The starting design is an 83-residue minibinder that sits against a DUF3090 family protein from an Acidimicrobiia bacterium, laying one of its strands alongside a strand of the target.

Target sequence: MNLGNVDAFAAGAVGEPGQRTFLVRVVVNDASYWMLLEKQQVQSLAERCLDLLRTNYPLPPEQPADDIGVPEEVIFRVGQIAVGFGDDEYTFQFAPTDPEVASVEFTATPSQVLGMCYQALDSVGKGRKPCPKCGLPMDGESCVACPKENGHRR

Starting binder sequence: GLNVDVEVEYDKENNSWLITVDDYSRKEKNPGGNFEQFVQASLSDVPKEEVVEKFAKQLKRFYPDEKDQKEILEKLKEELKKL

Predicted starting complex, target first:
Amino acid sequence: MNLGNVDAFAAGAVGEPGQRTFLVRVVVNDASYWMLLEKQQVQSLAERCLDLLRTNYPLPPEQPADDIGVPEEVIFRVGQIAVGFGDDEYTFQFAPTDPEVASVEFTATPSQVLGMCYQALDSVGKGRKPCPKCGLPMDGESCVACPKENGHRR
Amino acid sequence: GLNVDVEVEYDKENNSWLITVDDYSRKEKNPGGNFEQFVQASLSDVPKEEVVEKFAKQLKRFYPDEKDQKEILEKLKEELKKL
Repeated sequence: MNLGNVDAFAAGAVGEPGQRTFLVRVVVNDASYWMLLEKQQVQSLAERCLDLLRTNYPLPPEQPADDIGVPEEVIFRVGQIAVGFGDDEYTFQFAPTDPEVASVEFTATPSQVLGMCYQALDSVGKGRKPCPKCGLPMDGESCVACPKENGHRR
Repeated sequence: GLNVDVEVEYDKENNSWLITVDDYSRKEKNPGGNFEQFVQASLSDVPKEEVVEKFAKQLKRFYPDEKDQKEILEKLKEELKKL
């Protein structure tokens, strides 16, 4: 199912702390599509997409995060993700674990991807304390690979 | 040959494997067009000894060439030995 250029692209969690469900939502012509992910998939998607954005410097203009909304029906649990870049646009394919179920494909702008990345990482990082030196979320009381601790340039 | 990096991570909380193939060779072949930068698969409730077989079935969606599949699967085997 190819949705073309999406009007909204959101990734993050819904629900109570400790019982959160991670999702991707895309919107095309007032139709919403929710896909279920694990926390690790959302984190990896956002981290790798942010790396792609940084490789294509300068970063695009920031935009307000798109709303994850209130999911009515999840279309499938995501088993595979493919992400591509070309001609200043990002292409996504989300495929279910069941090979008999059709995948979802769409295109997003660099600004939509950046917004999704920040939203997703914020959702993954909730409940973690920020590092007092660099501001990045910590795993407990330590800041793994702190950019300020090893003489990193600003 | 392919210019790819393969990573594997295990998530204890969800008993799942996350396998990522970062592909630099498709940009080289299609410099002016859209191309996949990475492909990722999640394998839930799969014991370590079945990971390669299960991933191989999913890998065909994005890498139909058997030579490419073999190269990626060998890199996955090497990464799994580190865990």

All structures and binding outcomes here are computed, and none has been measured.

The binder's fourth strand, through Phe35, Phe38, Gln40 and Ser42, forms backbone hydrogen bonds with the target's Phe85, Val83, Ile81 and Gly79. On one side of this seam, the binder's sheet faces a target helix, where binder Glu7 and Asp22 form salt bridges with target Arg48. On the other, a binder helix brings Gln58, Arg61 and Phe62 against the target's sheet around Gln80.

Each candidate carries one or more swaps made on the current lead, initially the starting design. Swaps are carried forward only when the candidate improves on that lead.

The binder bearing E7I/D11E is predicted to stick to the target about as well as the current lead. Isoleucine gives up the salt bridge to target Arg48, while the longer Glu11 still rests on target Gln40 and no longer sits close to the like charge of target Glu38. Relief of that repulsion may offset the lost bridge, or both changes may matter little.

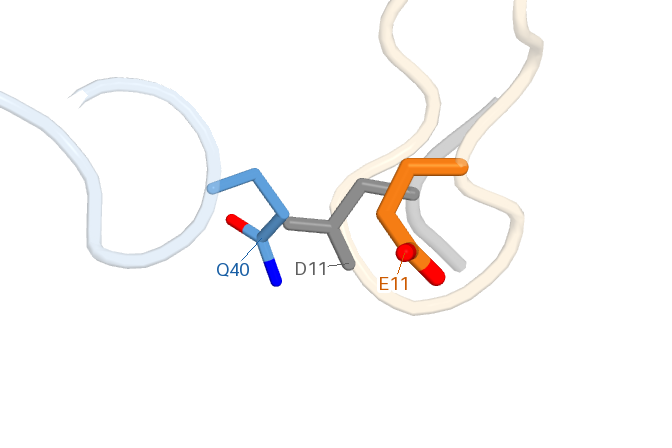
D11E beside target Gln40, with the old side chain in gray, the new one in orange and target residues in blue. These views use one predicted model apiece and draw its polar contacts as dashes; only those that persist from model to model count as bonds in the text.

Relative to the current lead, E36Q makes an equivalent binder in the model. Glutamate packed against target Ala82, whereas glutamine only grazes Ala82, Val83 and Gly84. Neither the charge nor that packing appears to contribute much.

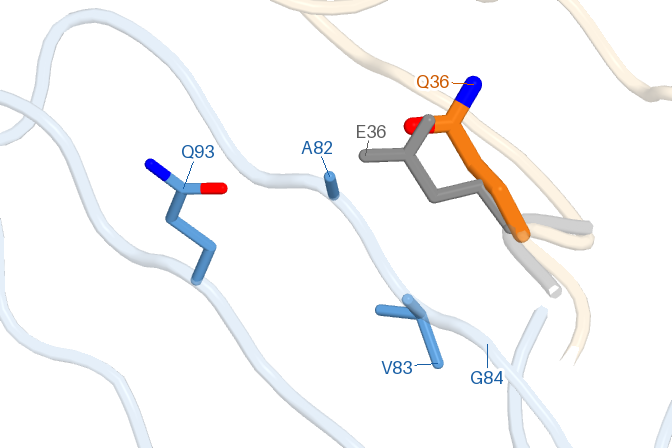
E36Q with target Ala82, Val83, Gly84 and Gln93.

Candidate F38L/F62Y is predicted to be affinity-reducing. Binder Phe38 lay among the target's Arg48, Cys49, Leu52 and Val83, and the smaller leucine no longer reaches Cys49 or Leu52. Tyr62 keeps the old ring's packing and adds a hydrogen bond to target Gln93. An underfilled hydrophobic site at position 38 is the likelier cause, though the swaps are not tested apart.

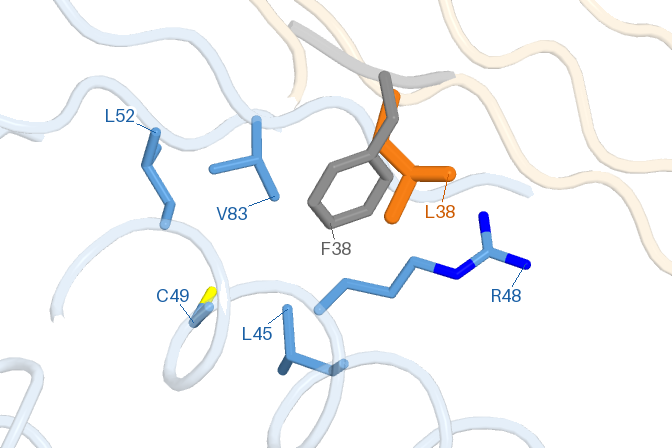
F38L among target Leu45, Arg48, Cys49, Leu52 and Val83.

With F38N/F62D, the binder is expected to hold the target less well than the current lead. Asparagine keeps the backbone pairing with target Val83 but also loses Cys49 and Leu52, and it puts a polar amide in a largely greasy site. Asp62 trades aromatic packing for a hydrogen bond to target Gln80, which binder Gln58 and Arg61 let go. Backbone pairing alone seems unable to stand in for the lost rings.

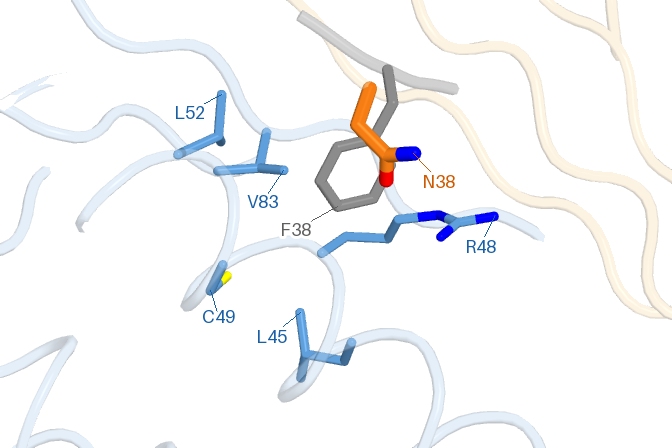
F38N with target Leu45, Arg48, Cys49, Leu52 and Val83.

E7M/Q58M yields a binder modelled as equivalent to the current lead. Met7 loses the salt bridge to target Arg48. Met58 keeps both the packing and the backbone hydrogen bond with target Gln80, and extends to target Thr97. A bond made through the backbone can survive a change of side chain, as it does here.

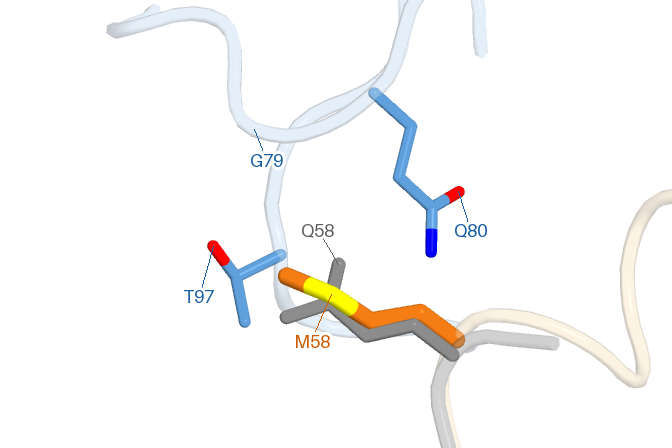
Q58M near target Gly79, Gln80 and Thr97.

The S44V/R61Y candidate is computed to be strongly affinity-reducing. Valine lacks the hydroxyl with which binder Ser44 bonded to target Glu38 and Arg77. Tyr61 only brushes target Gln80, where arginine made a hydrogen bond, and it loses the packing on target Ala95. Polar contacts vanish at two separate sites, and either loss could be responsible.

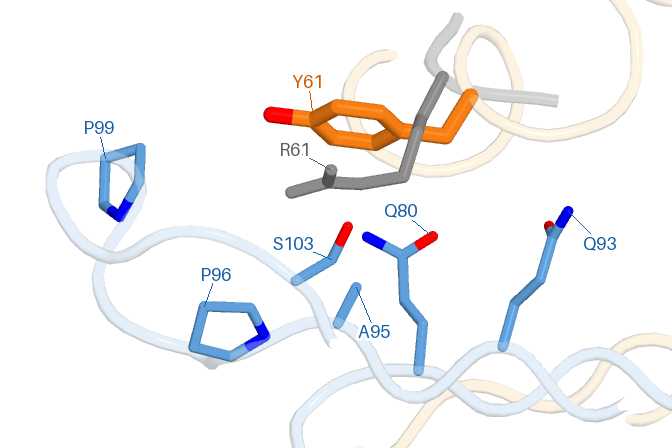
R61Y with target Gln80, Gln93, Ala95 and Pro99.

A binder carrying Q58Y/R61I is predicted to stick far worse than the current lead. Tyr58 packs on the target's Gly79, Gln80 and Ala95 and bonds to the backbone of target Pro96, but the bond to Gln80 is gone. Ile61 loses arginine's contacts and scarcely reaches target Gln93. A stiff, hydrophobic side chain may suit position 61 poorly, although the bulk of Tyr58 could also be to blame.

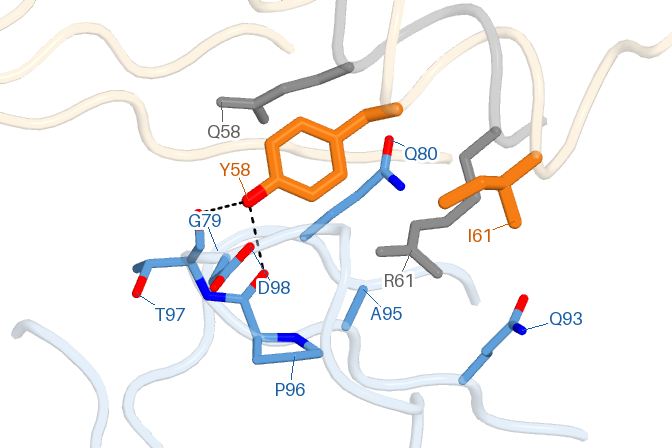
Q58Y/R61I beside target Gly79, Gln80, Gln93, Ala95 and Pro96.

E36A/F62E leaves predicted binding about level with the current lead. Ala36 comes away from target Ala82, and Glu62 retains Ala82 alone of the phenylalanine's partners. Meanwhile binder Val39 settles against target Gln80 and Ala82, perhaps compensating. The ring at position 62 looks dispensable, which casts more suspicion on position 38 in the earlier pairs.

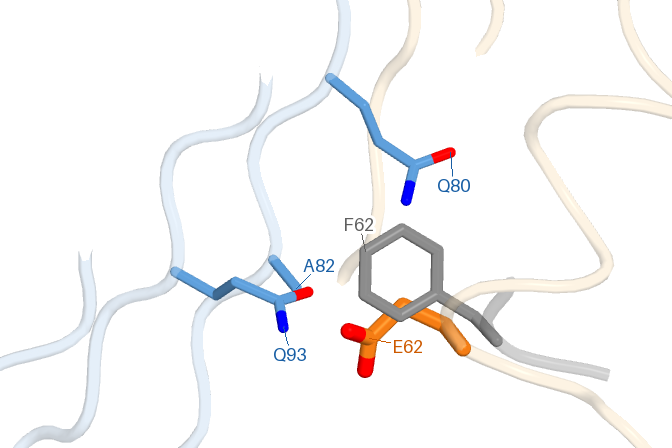
F62E with target Gln80, Ala82 and Gln93.

Candidate L18D/F35L is classed by the calculation as affinity-reducing. Binder Leu18 packed on target Gln40, whereas aspartate finds no lasting partner. Leu35 rests on target Leu52 and loses both the packing and the backbone bond with target Phe85. Binder Glu7, Glu9 and Asp11 also lose contacts, suggesting a shift of the whole sheet that cannot be pinned on either swap.

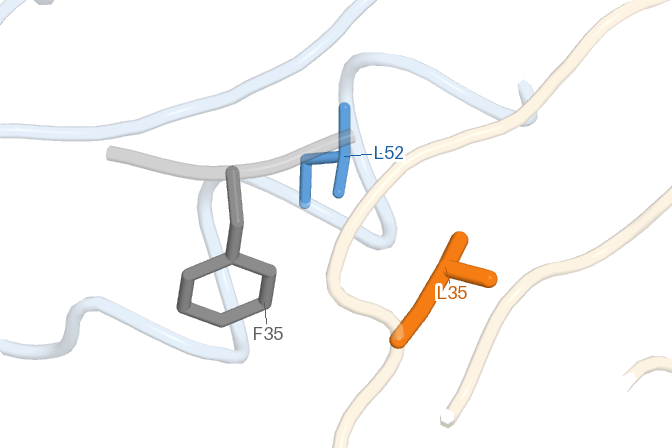
F35L near target Leu52, with the old binder laid onto the new pose.

The binder with Y10A is expected to stick as well as the current lead. Neither tyrosine nor alanine makes a steady contact with the target. Even a large side chain can evidently be trimmed at little cost to the modelled interface when it lies outside it.

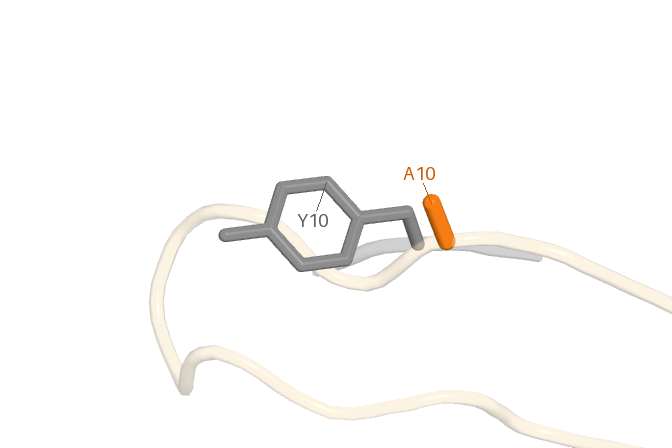
Y10A, with no target residue close enough to be drawn.

Relative to the current lead, Q40F makes a poorer binder in the prediction. Binder Gln40 hydrogen-bonded to target Ser44. Phenylalanine keeps the backbone pairing with target Ile81 and packs on the target's Gln41, Ser44, Leu45 and Ile81, but cannot make that side-chain bond. Binder Glu9 and Thr20 also lose their hold on the target helix, so the ring may be crowding the seam. Touching more of the target need not mean fitting it better.

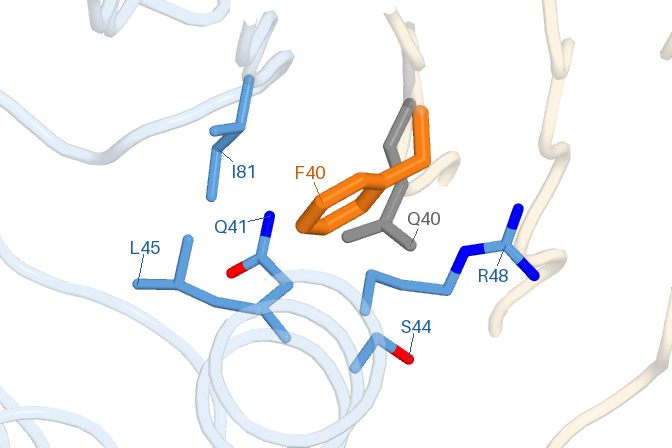
Q40F among target Gln41, Ser44, Leu45, Arg48 and Ile81.

F35E/E36I is predicted to be affinity-enhancing, and this candidate becomes the current lead. Glu35 keeps the backbone bond to target Phe85 without the ring's packing, and Ile36 only skims target Val83 and Gly84. The new contacts lie further along the strand, where binder Gln37, Val39 and Gln40 now pack on target Phe85, Ala82 and Ile81, respectively. Isoleucine favors strand geometry and might help the seam settle, but the credit belongs to the pair.

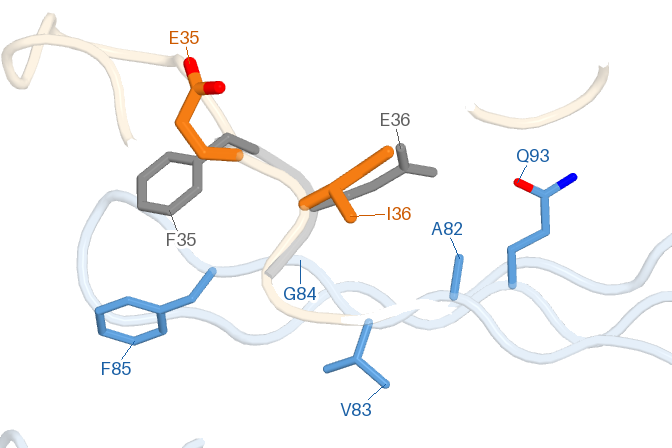
F35E/E36I along target Ala82, Val83, Gly84 and Phe85.

Bearing D22N/R61Q, the binder is modelled to stick about as well as the new lead. Asn22 loses the salt bridge to target Arg48, and the bridge from binder Glu7 goes too. Gln61 gives up target Gln80 and Ala95. The contacts do not explain why so much loss is tolerated, but arginine is apparently not required at position 61.

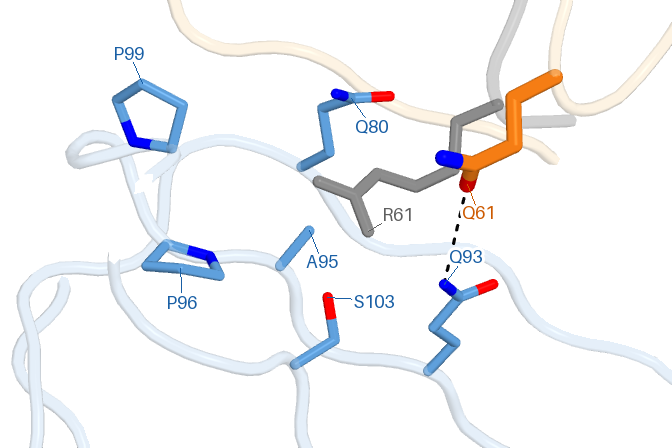
R61Q with target Gln80, Gln93, Ala95 and Pro99.

R61K/F62L gives a binder computed to be equivalent to the current lead. Lys61 has no stable target contact, and Leu62 keeps only target Ala82, while binder Val39 moves against target Gln80. Flexible, polar residues at position 61 have thus been tolerated where tyrosine and isoleucine accompanied large predicted losses, though always alongside another swap.

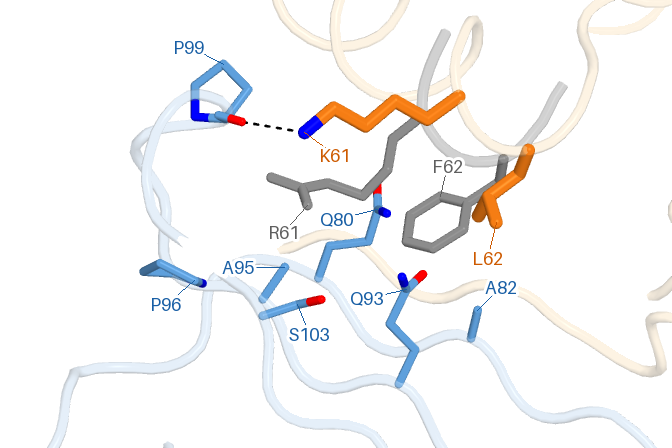
R61K/F62L facing target Gln80, Ala82, Gln93 and Ala95.

Candidate N34K is predicted to be strongly affinity-enhancing and takes over as the current lead. Asparagine hydrogen-bonded to target Thr91 and to the backbone of target Gly86. Lysine keeps the Gly86 bond, lays its long side chain along the target's Gly84, Phe85, Gly86 and Thr91, and forms salt bridges with target Asp87 and Glu89. Binder Asn30 also comes in against target Ala82 and Gly84. This swap stands alone, and the likely reason for the gain is a positive charge with enough reach to meet an acidic patch.

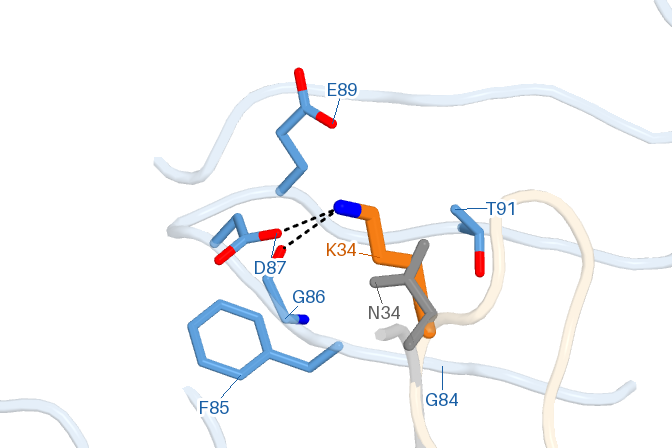
N34K with target Gly84, Phe85, Gly86, Asp87, Glu89 and Thr91.

The binder bearing T20I/S42M is expected to stick as well as the current lead. Ile20 packs on target Arg48 just as threonine did. Met42 preserves the backbone bond with target Gly79 and spreads from target Gln41 onto Glu38 and Gln40. Binder Glu9 and Asn14 lose contacts with that same patch, so the larger side chain may simply exchange one interaction for another.

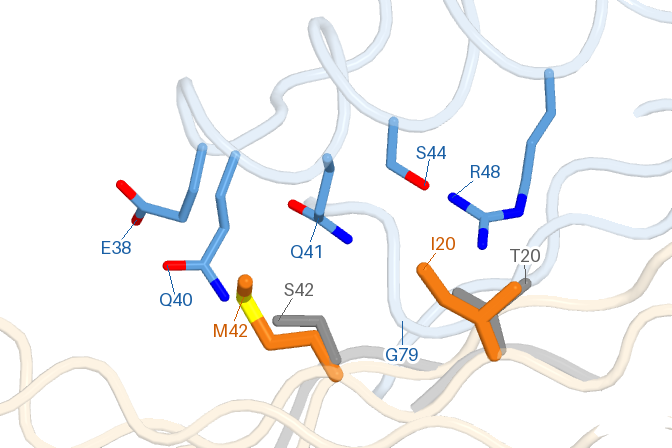
T20I/S42M near target Glu38, Gln40, Gln41, Arg48 and Gly79.

Against the current lead, E7Y makes a far poorer binder in the model. Tyrosine hardly touches target Arg48, so the salt bridge is lost, and binder Asn30 leaves target Ala82 and Gly84. Isoleucine and methionine lost that bridge without apparent cost, albeit in paired swaps on the starting design. The penalty may therefore reflect the bulky ring, or a pose that now depends more on this position.

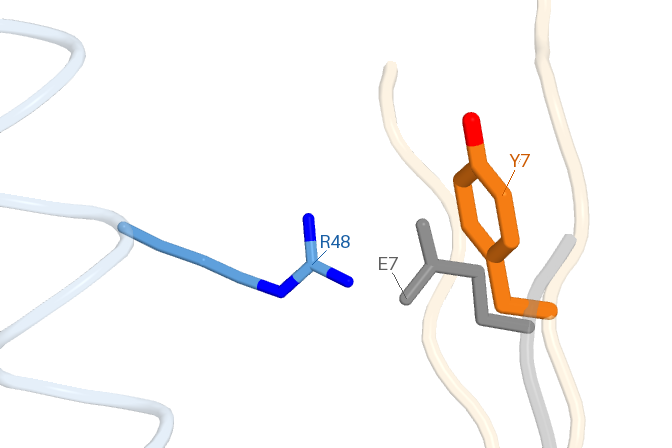
E7Y beside target Arg48.

D22A is computed to be affinity-reducing. Alanine cannot form aspartate's salt bridge with target Arg48, and binder Asn30 loses its bonds to the backbones of target Ala82 and Thr91. Since asparagine was tolerated in an earlier pair, charge alone may not be the explanation. A polar group here could help hold the sheet in position.

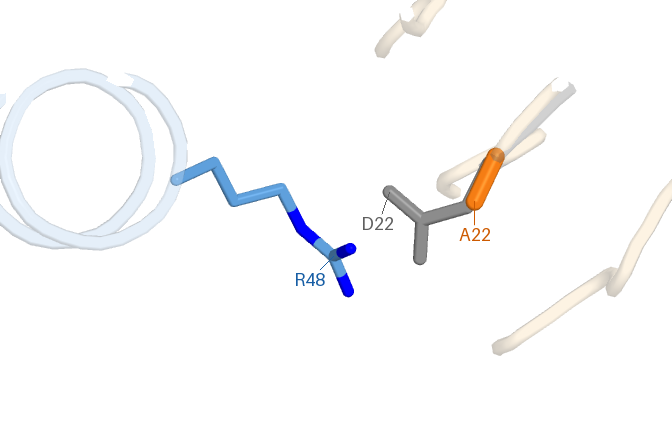
D22A beside target Arg48.

With E35S, the binder is predicted to stick less well than the current lead. Serine makes the same backbone bond to target Phe85 as glutamate, so the local contacts do not account for the drop. Binder Asn30 again loses target Ala82 and Gly84, hinting at an indirect effect on the neighboring strand.

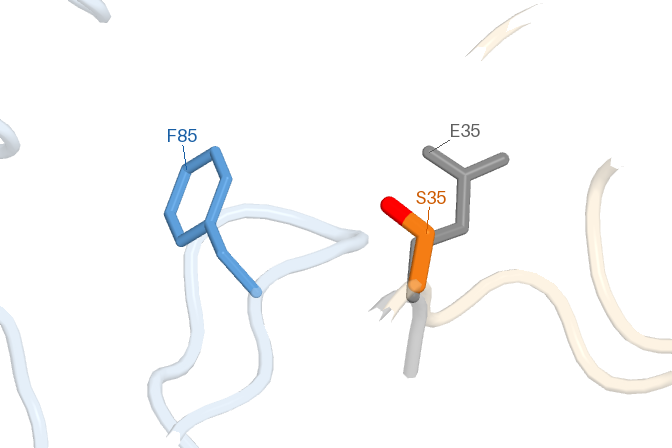
E35S next to target Phe85.

The best design overall carries N34K/F35E/E36I. It is predicted to bind far better than the starting design, and its interface is modelled with confidence.

Final binder sequence: GLNVDVEVEYDKENNSWLITVDDYSRKEKNPGGKEIQFVQASLSDVPKEEVVEKFAKQLKRFYPDEKDQKEILEKLKEELKKL

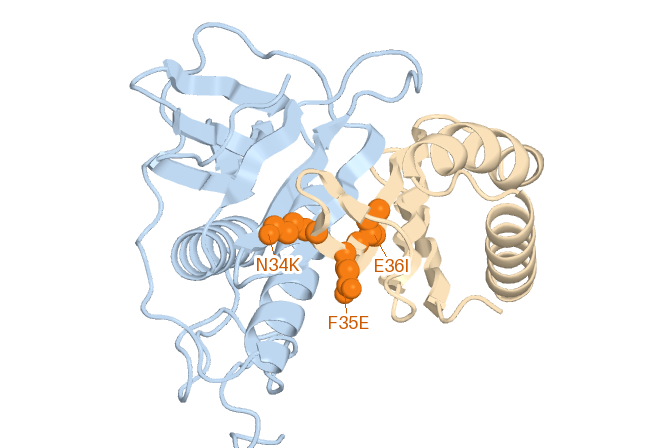
The final complex, with the target in pale blue, the binder in pale orange and the side chains that differ from the start as orange spheres.

For this target, the predictions favor a binder strand paired with the target's backbone from Gly79 to Phe85, with side chains matched to each site along it. The clearest preference is for lysine at binder position 34, long and positive enough to reach target Asp87 and Glu89. Beside it they favor Glu35 with Ile36, a large hydrophobic ring at 38 against target Cys49, Leu52 and Val83, and a hydrogen-bonding glutamine at 40 for target Ser44. They also favor keeping binder Glu7 and Asp22 opposite target Arg48, and leaving binder Asn30 seated on target Ala82 and Gly84. Evidence from paired swaps more tentatively supports Leu18, Ser44 and a flexible polar residue at 61 on the binder, while its positions 10, 20, 42 and 62 appear more forgiving.

The predictions argue against aromatic rings at binder positions 7 and 40, alanine at 22 and serine at 35. With less certainty, they also disfavor smaller side chains at 38 and stiff hydrophobic ones at 61.